# Substitutions in a minibinder against a DUF19 domain-containing protein

The target is a DUF19 domain-containing protein from a Candidatus Diapherotrites archaeon.

Target sequence: MLQTQSYAYCEAMDNYDDQDACYRGLNLAACDLLPKDKVSFADVTQEDCYFAVARTREDASLCGKMKEGDGCYDRMAFELMDESLCDKIKDASEWRSLRGSCYIALAAAKKDFGLCTRAGFPEEKLRWGEFLFKKSSCYGLLVHDADTCRGLKEVVEQEACLAGLVPSTRDVSLCEGLTNAEIRDFCFLVCLDCK

Starting binder sequence: MERELKELIEKYEVVDERWEESLEEVKENGFDYDSVRQYIYFTDELYDILFMIKEIFGLPDDFPFDFEEIVEEVRRVR

The predicted pose of the binder on its target:
Amino acid sequence: MLQTQSYAYCEAMDNYDDQDACYRGLNLAACDLLPKDKVSFADVTQEDCYFAVARTREDASLCGKMKEGDGCYDRMAFELMDESLCDKIKDASEWRSLRGSCYIALAAAKKDFGLCTRAGFPEEKLRWGEFLFKKSSCYGLLVHDADTCRGLKEVVEQEACLAGLVPSTRDVSLCEGLTNAEIRDFCFLVCLDCK
Amino acid sequence: MERELKELIEKYEVVDERWEESLEEVKENGFDYDSVRQYIYFTDELYDILFMIKEIFGLPDDFPFDFEEIVEEVRRVR
């Protein structure tokens, strides 16, 4: 007898371990039976199902079945520790980059400041300063000495990294040599009481 | 105009305090997804306020980032 389970059946379980095992066995055809669009906030859709199955099976290819898959890729990148999934984020928003945030989250999870270099340079219609602030904040999580910053290959990376050190060092003199105006702005503002 | 600038500066100071708290929470919570996302959110909020100040009051991109100097410059242009 083949085991077939519906998404609704898994949702009704009252035990996390049983529910997780249910999702892991869920047939993708069960997701296809759900409506494509919400009518109310409480509605469950095909995309809710694909996301639940993607997470429990650790299968990011299911994010590609979703009309709005960027959030799926972002979460799956973090859970799988796989920064290549950040590249699949389309960044439909013209205001804030989810792809850049994806790389920062991965840099944090892996404690690998090398990934901060990927948090920065947009091909999309995003404001440049927003990316540079994200880059500096990424380095600020993970780097604690100026020599590490000065060892980076690109000047923009060096300056973003140096600005990221100011909160922990309280040394605003690091800001005075910076040539990028937006990085320098961030640098001076992150320690308002360092005067 | 000067009232609007003061309100943005006060908002920046409030968000900056939350930002510093979120940085400590990332470390305390072991770099979990939700804490890192909160830290990134406040980073974005700080930049948005800065961008609004520069855009609304016509400051050059390389204008020094000292709120006292910004207030004086806005007064001088008006």

All structures and binding effects here are computed predictions, and none is an experimental finding.

## 1. Y33W + F51W

Is Y33W + F51W worth making in the binder? Not for binding, as no real change is expected. In the binder's second helix, Y33 hydrogen-bonds to target D74 and lies against target R75 and F78. Tryptophan covers all three but loses the bond. Further along, W51 reaches target R127, where F51 has no lasting contact. Gains and losses may cancel, and the starting design remains the parent, meaning the best design so far.

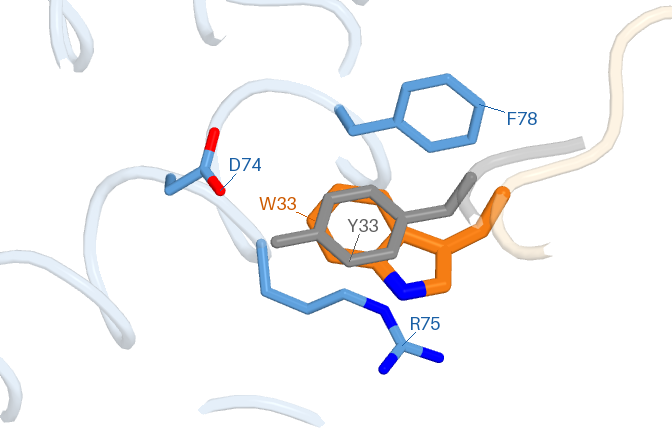
Y33W beside target D74, R75 and F78, with the old side chain gray, the new one orange and target residues blue. In every panel, a dashed line is a polar contact in that particular model; the text goes by what most predictions agree on, which may be fewer bonds.

## 2. Y47S + L50M

Briefly, what does Y47S + L50M do to binding? Essentially nothing, by prediction. Both sit in the second helix. The small serine keeps target F133 but gives up the tyrosine's contacts with G129 and E130. Flexible M50 retains target F133 and L189 and adds W128 and D185, perhaps making up the difference. The parent stays.

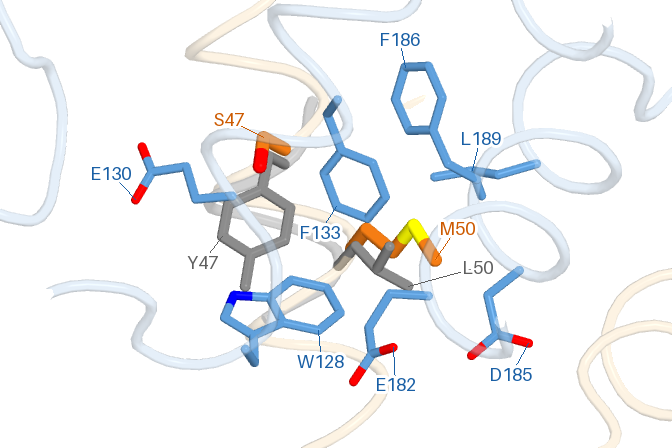
Y47S and L50M among target W128, E130, F133, E182, D185, F186 and L189.

## 3. Y39H + L50V

Does Y39H + L50V help or hurt binding? Neither, according to the prediction. Binder Y39, in the second helix, hydrogen-bonds to the backbone of target S137 and rests against S137 and L141, whereas histidine only grazes L141. V50 trades target F133 for F186 and keeps L189. The binder shifts position, and new contacts, including binder F51 with target W128, may compensate. Neither substitution is kept.

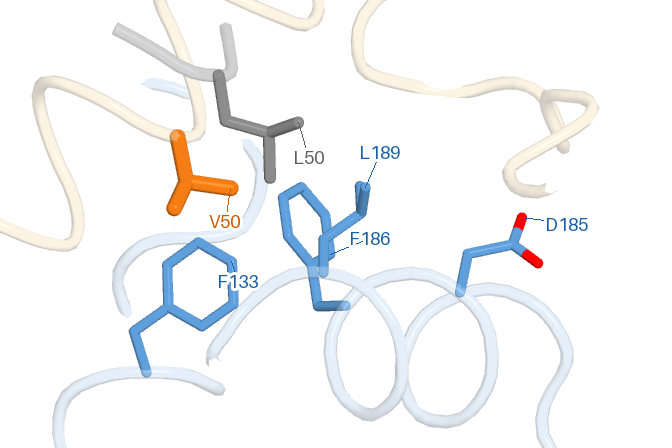
L50V near target F133, D185, F186 and L189.

## 4. D44E + F65H

If you tried D44E + F65H, what would you anticipate? Essentially unchanged binding is the prediction. In the second helix, the longer E44 preserves the salt bridge to target K134, adds contact with W95 and no longer sits close to the like-charged E130. In the binder's following loop, F65 leans on target D185 and L189, while histidine just brushes D185. The pose moves without net benefit, so the parent stands.

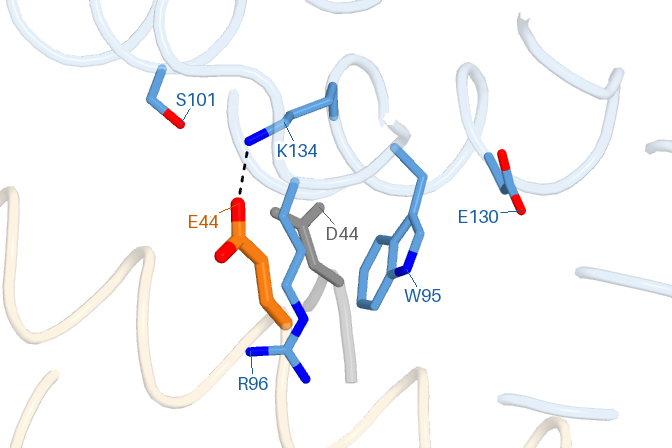
D44E with target W95, R96, S101, E130 and K134.

## 5. D48F + F63Y

Would D48F + F63Y hurt the binder's grip? No, binding is expected to hold steady. Binder D48, in the second helix, hydrogen-bonds to target W95 and pairs with R96. Phenylalanine can do neither and simply lies against W95. Loop residue F63 has no stable target contact here, and tyrosine scarcely reaches D185. In the shifted pose, binder Y47 meets target F186 and V190, possibly offsetting the polar losses. The parent is retained.

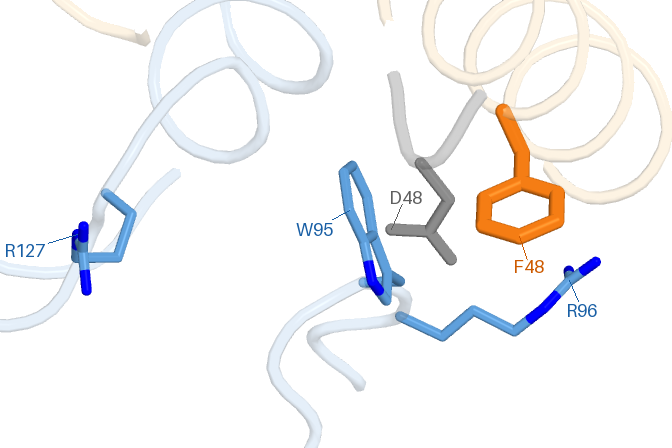
D48F beside target W95, R96 and R127.

## 6. Y12F + Y39D

Is Y12F + Y39D worth trying? Probably not, since binding is predicted to fall sharply. In the parent, first-helix Y12 touches target L192, and Y39 meets target S137 and L141. The variant has no reliable pose, so its contacts are unknown. A charged aspartate beside a leucine is a plausible problem, but Y12F may contribute too. The pair is dropped.

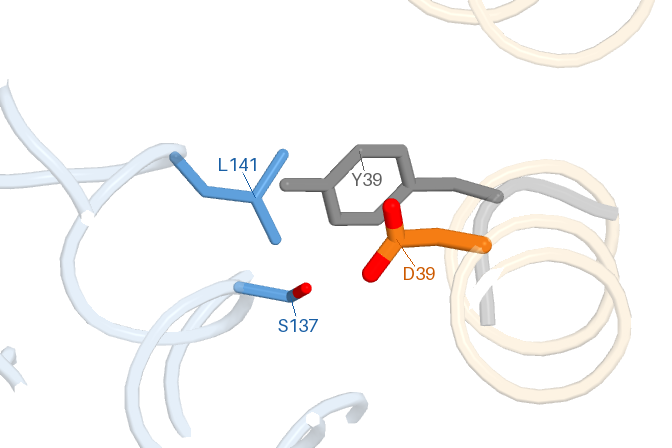
Y39D laid onto the earlier design's pose, beside target S137 and L141.

## 7. Y39W + Y41I

In short, how does Y39W + Y41I affect binding? It greatly impairs it in the prediction. W39 still lies against target S137 and L141 but lacks the backbone hydrogen bond. Nearby Y41 only skims target R96, and isoleucine makes no steady contact. Binder W19 also loses target P167 and V190, and binder V26 loses L141. Since H39 gives up the same bond harmlessly, the first helix's lost packing may matter more. The parent stays.

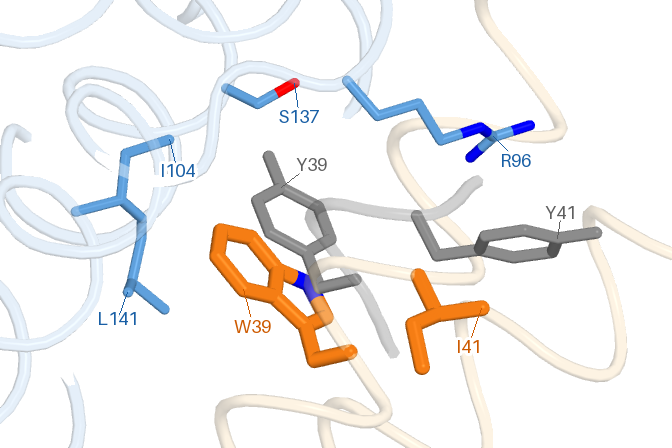
Y39W and Y41I with target R96, I104, S137 and L141.

## 8. F31L + Y41M

Does F31L + Y41M hurt or help? It hurts predicted binding badly. Binder F31, in the loop between the first two helices, nestles against target A108, K111 and L142. Leucine keeps A108 and K111 but swaps L142 for L141. M41 makes no lasting contact, and binder E45 loses its salt bridge to target R96. These modest changes do not readily explain so large a drop. Both substitutions are discarded.

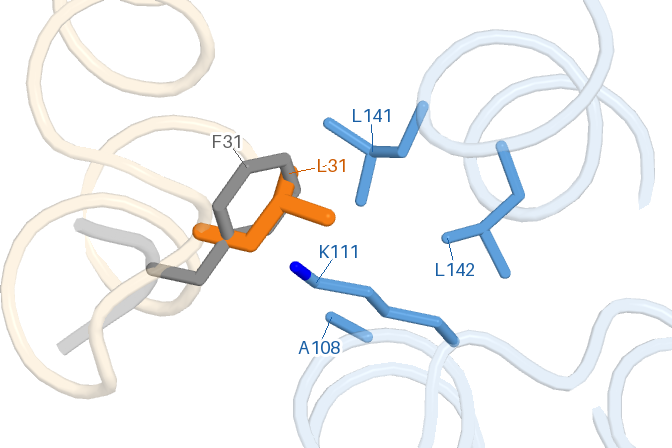
F31L among target A108, K111, L141 and L142.

## 9. D16Q + K27R

What would you expect from D16Q + K27R? An improvement in predicted binding. Both lie in the first helix. D16 hardly touches the target's hydrophobic L189, V190 and L192, whereas neutral, longer Q16 settles against V190 and L192 and hydrogen-bonds to the V190 backbone. K27 has no steady partner, but R27 bonds to the backbone of target G140. Either or both may help anchor the helix, and this variant becomes the parent.

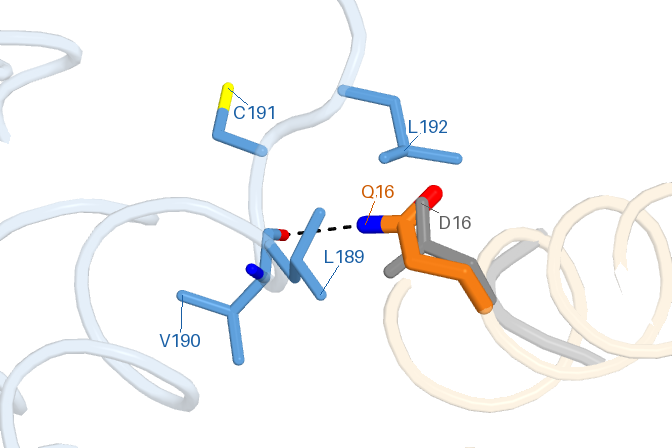
D16Q beside target L189, V190, C191 and L192.

## 10. Y12L + Y39W

Would Y12L + Y39W weaken the grip on the target? Yes, weaker binding is predicted. Binder Y12 now rests on target L189 and L192, and leucine holds neither. W39 adds target I104 but again lacks the bond to the S137 backbone. Binder Q16 also loses its hold on target V190, suggesting that the first helix loosens. The parent keeps D16Q + K27R alone.

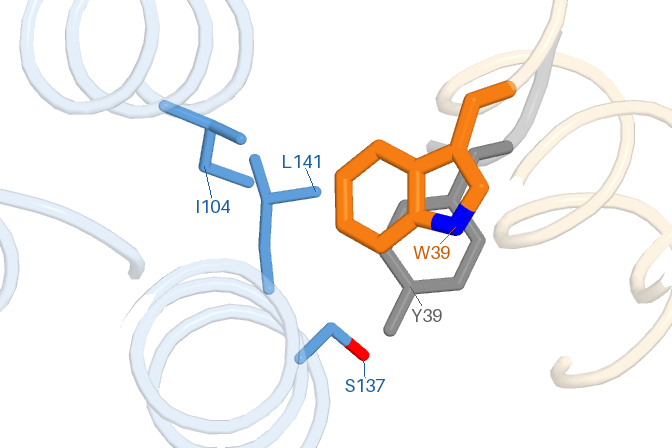
Y39W with target I104, S137 and L141.

## 11. V26F + Y47N

Is V26F + Y47N a worthwhile change? Probably not, as a steep fall in binding is expected. In the first helix, F26 keeps the valine's contact with target L141 and adds A108. N47 retains only target F133, much like the tolerated S47. The pose shifts, and binder Y12, E13 and Q16 lose packing around target L189, V190 and L192. The bulkier F26 may displace the helix, though it is not tested alone. The parent stands.

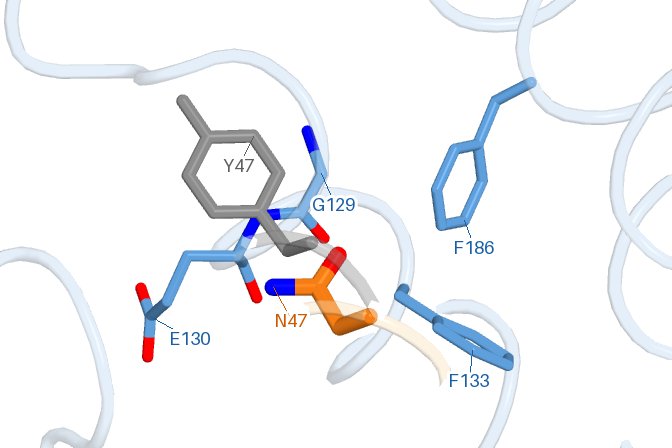
Y47N near target G129, E130, F133 and F186.

## 12. R37I + D61L

Briefly, what happens to binding with R37I + D61L? Predicted binding suffers greatly. Second-helix R37 only brushes target D74, L98, S101 and C102 in this parent, and isoleucine has no steady contact. In the loop after that helix, L61 removes a like-charge encounter with target E182 but scarcely touches E182 or W128. The binder moves, and its Q16 loses the bond to target V190. The local contacts explain little of the decline, and the pair is dropped.

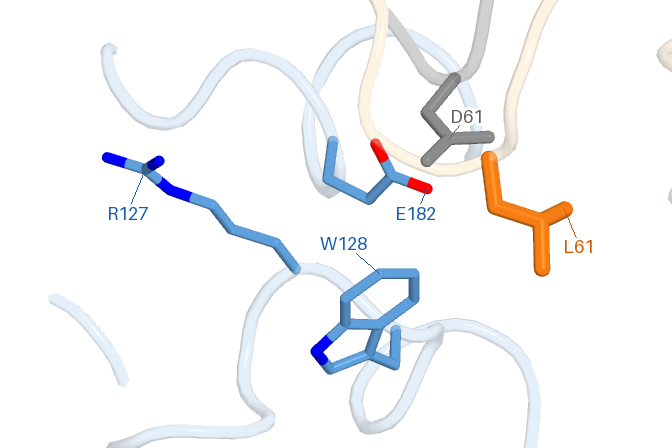
D61L with the old binder laid onto the new pose, near target R127, W128 and E182.

## 13. Y47R + P64S

Does Y47R + P64S hurt or help binding? It helps, the prediction says. Y47 lies against target G129, E130 and F133. Arginine forms a salt bridge with E130, hydrogen-bonds to the backbones of target W95 and R127, and runs alongside W95, W128 and F133. Its long stem and charged tip appear to suit this aromatic and acidic patch, despite target R96 nearby.

In the loop, S64 just grazes target D185, where proline has no stable contact. The pose shifts, binder D44 pairs with target R96, and binder Q16 loses its bond to target V190. R47 looks important, but replacing proline may also reshape the loop. Both substitutions join the parent.

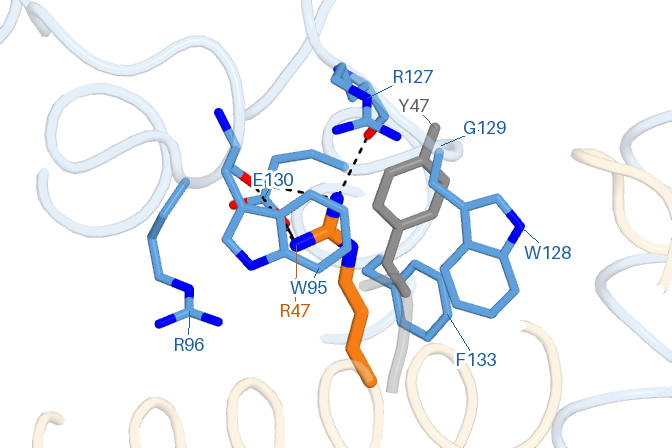
Y47R among target W95, R96, R127, W128, G129, E130 and F133.

## 14. Y39Q + L50V

If you tried Y39Q + L50V, what outcome would you anticipate? A large decline in predicted binding. Q39 hydrogen-bonds to target S137 but loses the ring's packing on S137 and L141. V50 gives up target W128 and F133, touching D185 and L189 instead. Binder R27 and F31 also lose contacts with target L141. L50V is tolerated in trial 3, so its partner substitution or the newer pose may make the difference. The parent stays.

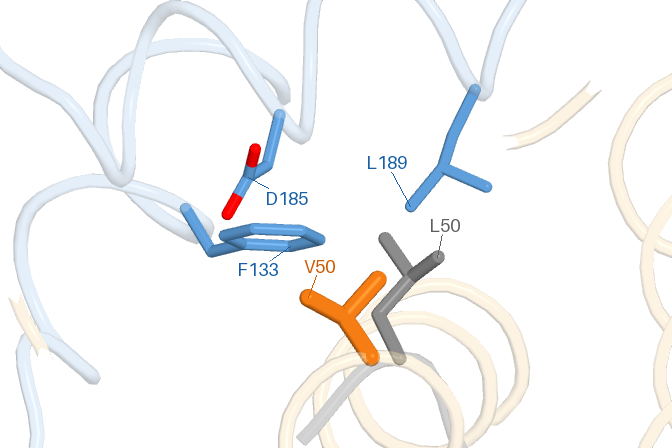
L50V with the old binder laid onto the new pose, beside target F133, D185 and L189.

## 15. L50K + F67H

Would L50K + F67H hurt the binder's hold? Yes, it is predicted to weaken binding severely. K50 forms salt bridges with target E182 and D185 and keeps F133, but abandons W128 and L189. In the third helix, H67 meets target F188, whereas F67 lightly touches L189. Binder D44 also loses its pairing with target R96. The new charge pairs apparently cannot repay the losses, and neither substitution is kept.

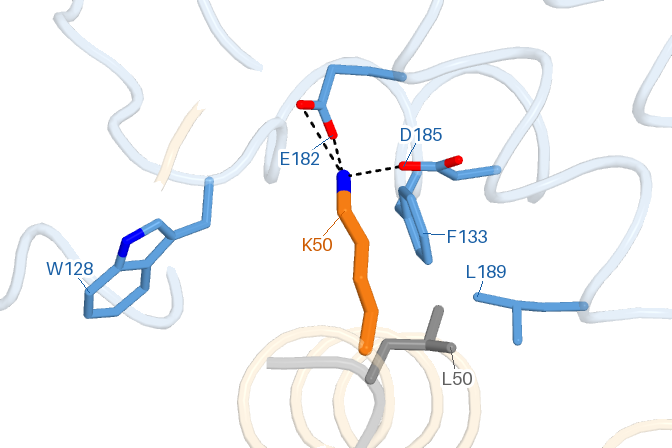
L50K with the old binder laid onto the new pose, among target W128, F133, E182, D185 and L189.

## 16. R47L + F63L

Is R47L + F63L worth making? Probably not, because binding is expected to drop steeply. L47 touches target E130 and F133 but cannot supply arginine's salt bridge or hydrogen bonds. In this parent, binder F63 sits among target W128, G129, F133, E182, F186 and L189, while leucine reaches only W128. Either loss could account for the result, and the parent is unchanged.

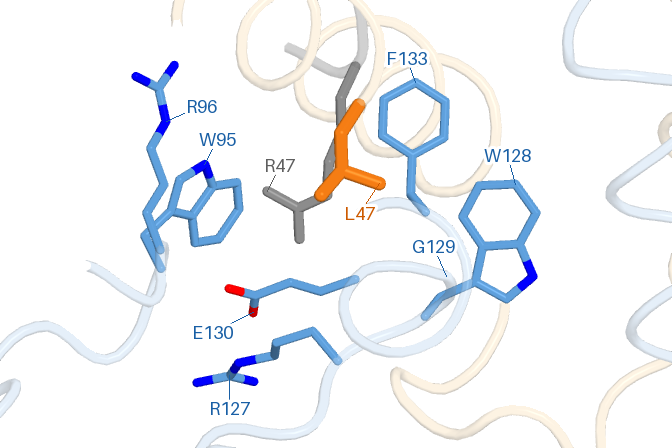
R47L with target W95, R96, R127, W128, G129, E130 and F133.

## What does this target want from a binder?

The best design comes from trial 13 and carries D16Q + K27R + Y47R + P64S. It has a confidently modelled interface and is predicted to bind far better than the start.

Final binder sequence: MERELKELIEKYEVVQERWEESLEEVRENGFDYDSVRQYIYFTDELRDILFMIKEIFGLPDDFSFDFEEIVEEVRRVR

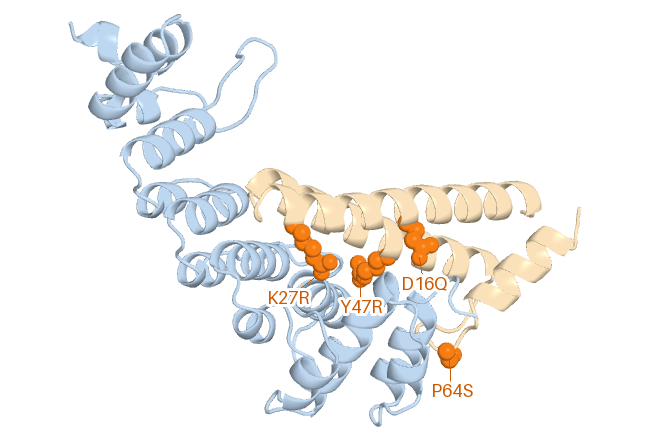
The whole final complex, with the target pale blue, the binder pale orange and side chains that differ from the start as orange spheres.

The predictions favor arginine at binder position 47, facing target E130 and its aromatic neighbors, and at 27, reaching the backbone of target G140 and L141. Around them, they favor hydrophobic packing: binder L50 and F63 against target W128, F133 and L189, and binder V26, F31 and Y39 around target L141. Binder Y12 and W19 hold the first helix against target L192 and P167. Binder R37, D44 and D48 complement the charges of target D74, K134 and R96, although D48 appears replaceable in the starting design.

The predictions argue against lysine at 50, leucines at 47 and 63 together, and added bulk at 26. Variants replacing Y12 or Y41 all fare worse, as do those replacing Y39, except with histidine. Because every trial pairs substitutions, these preferences remain inferences, and a position that tolerates change in one pose may not in another.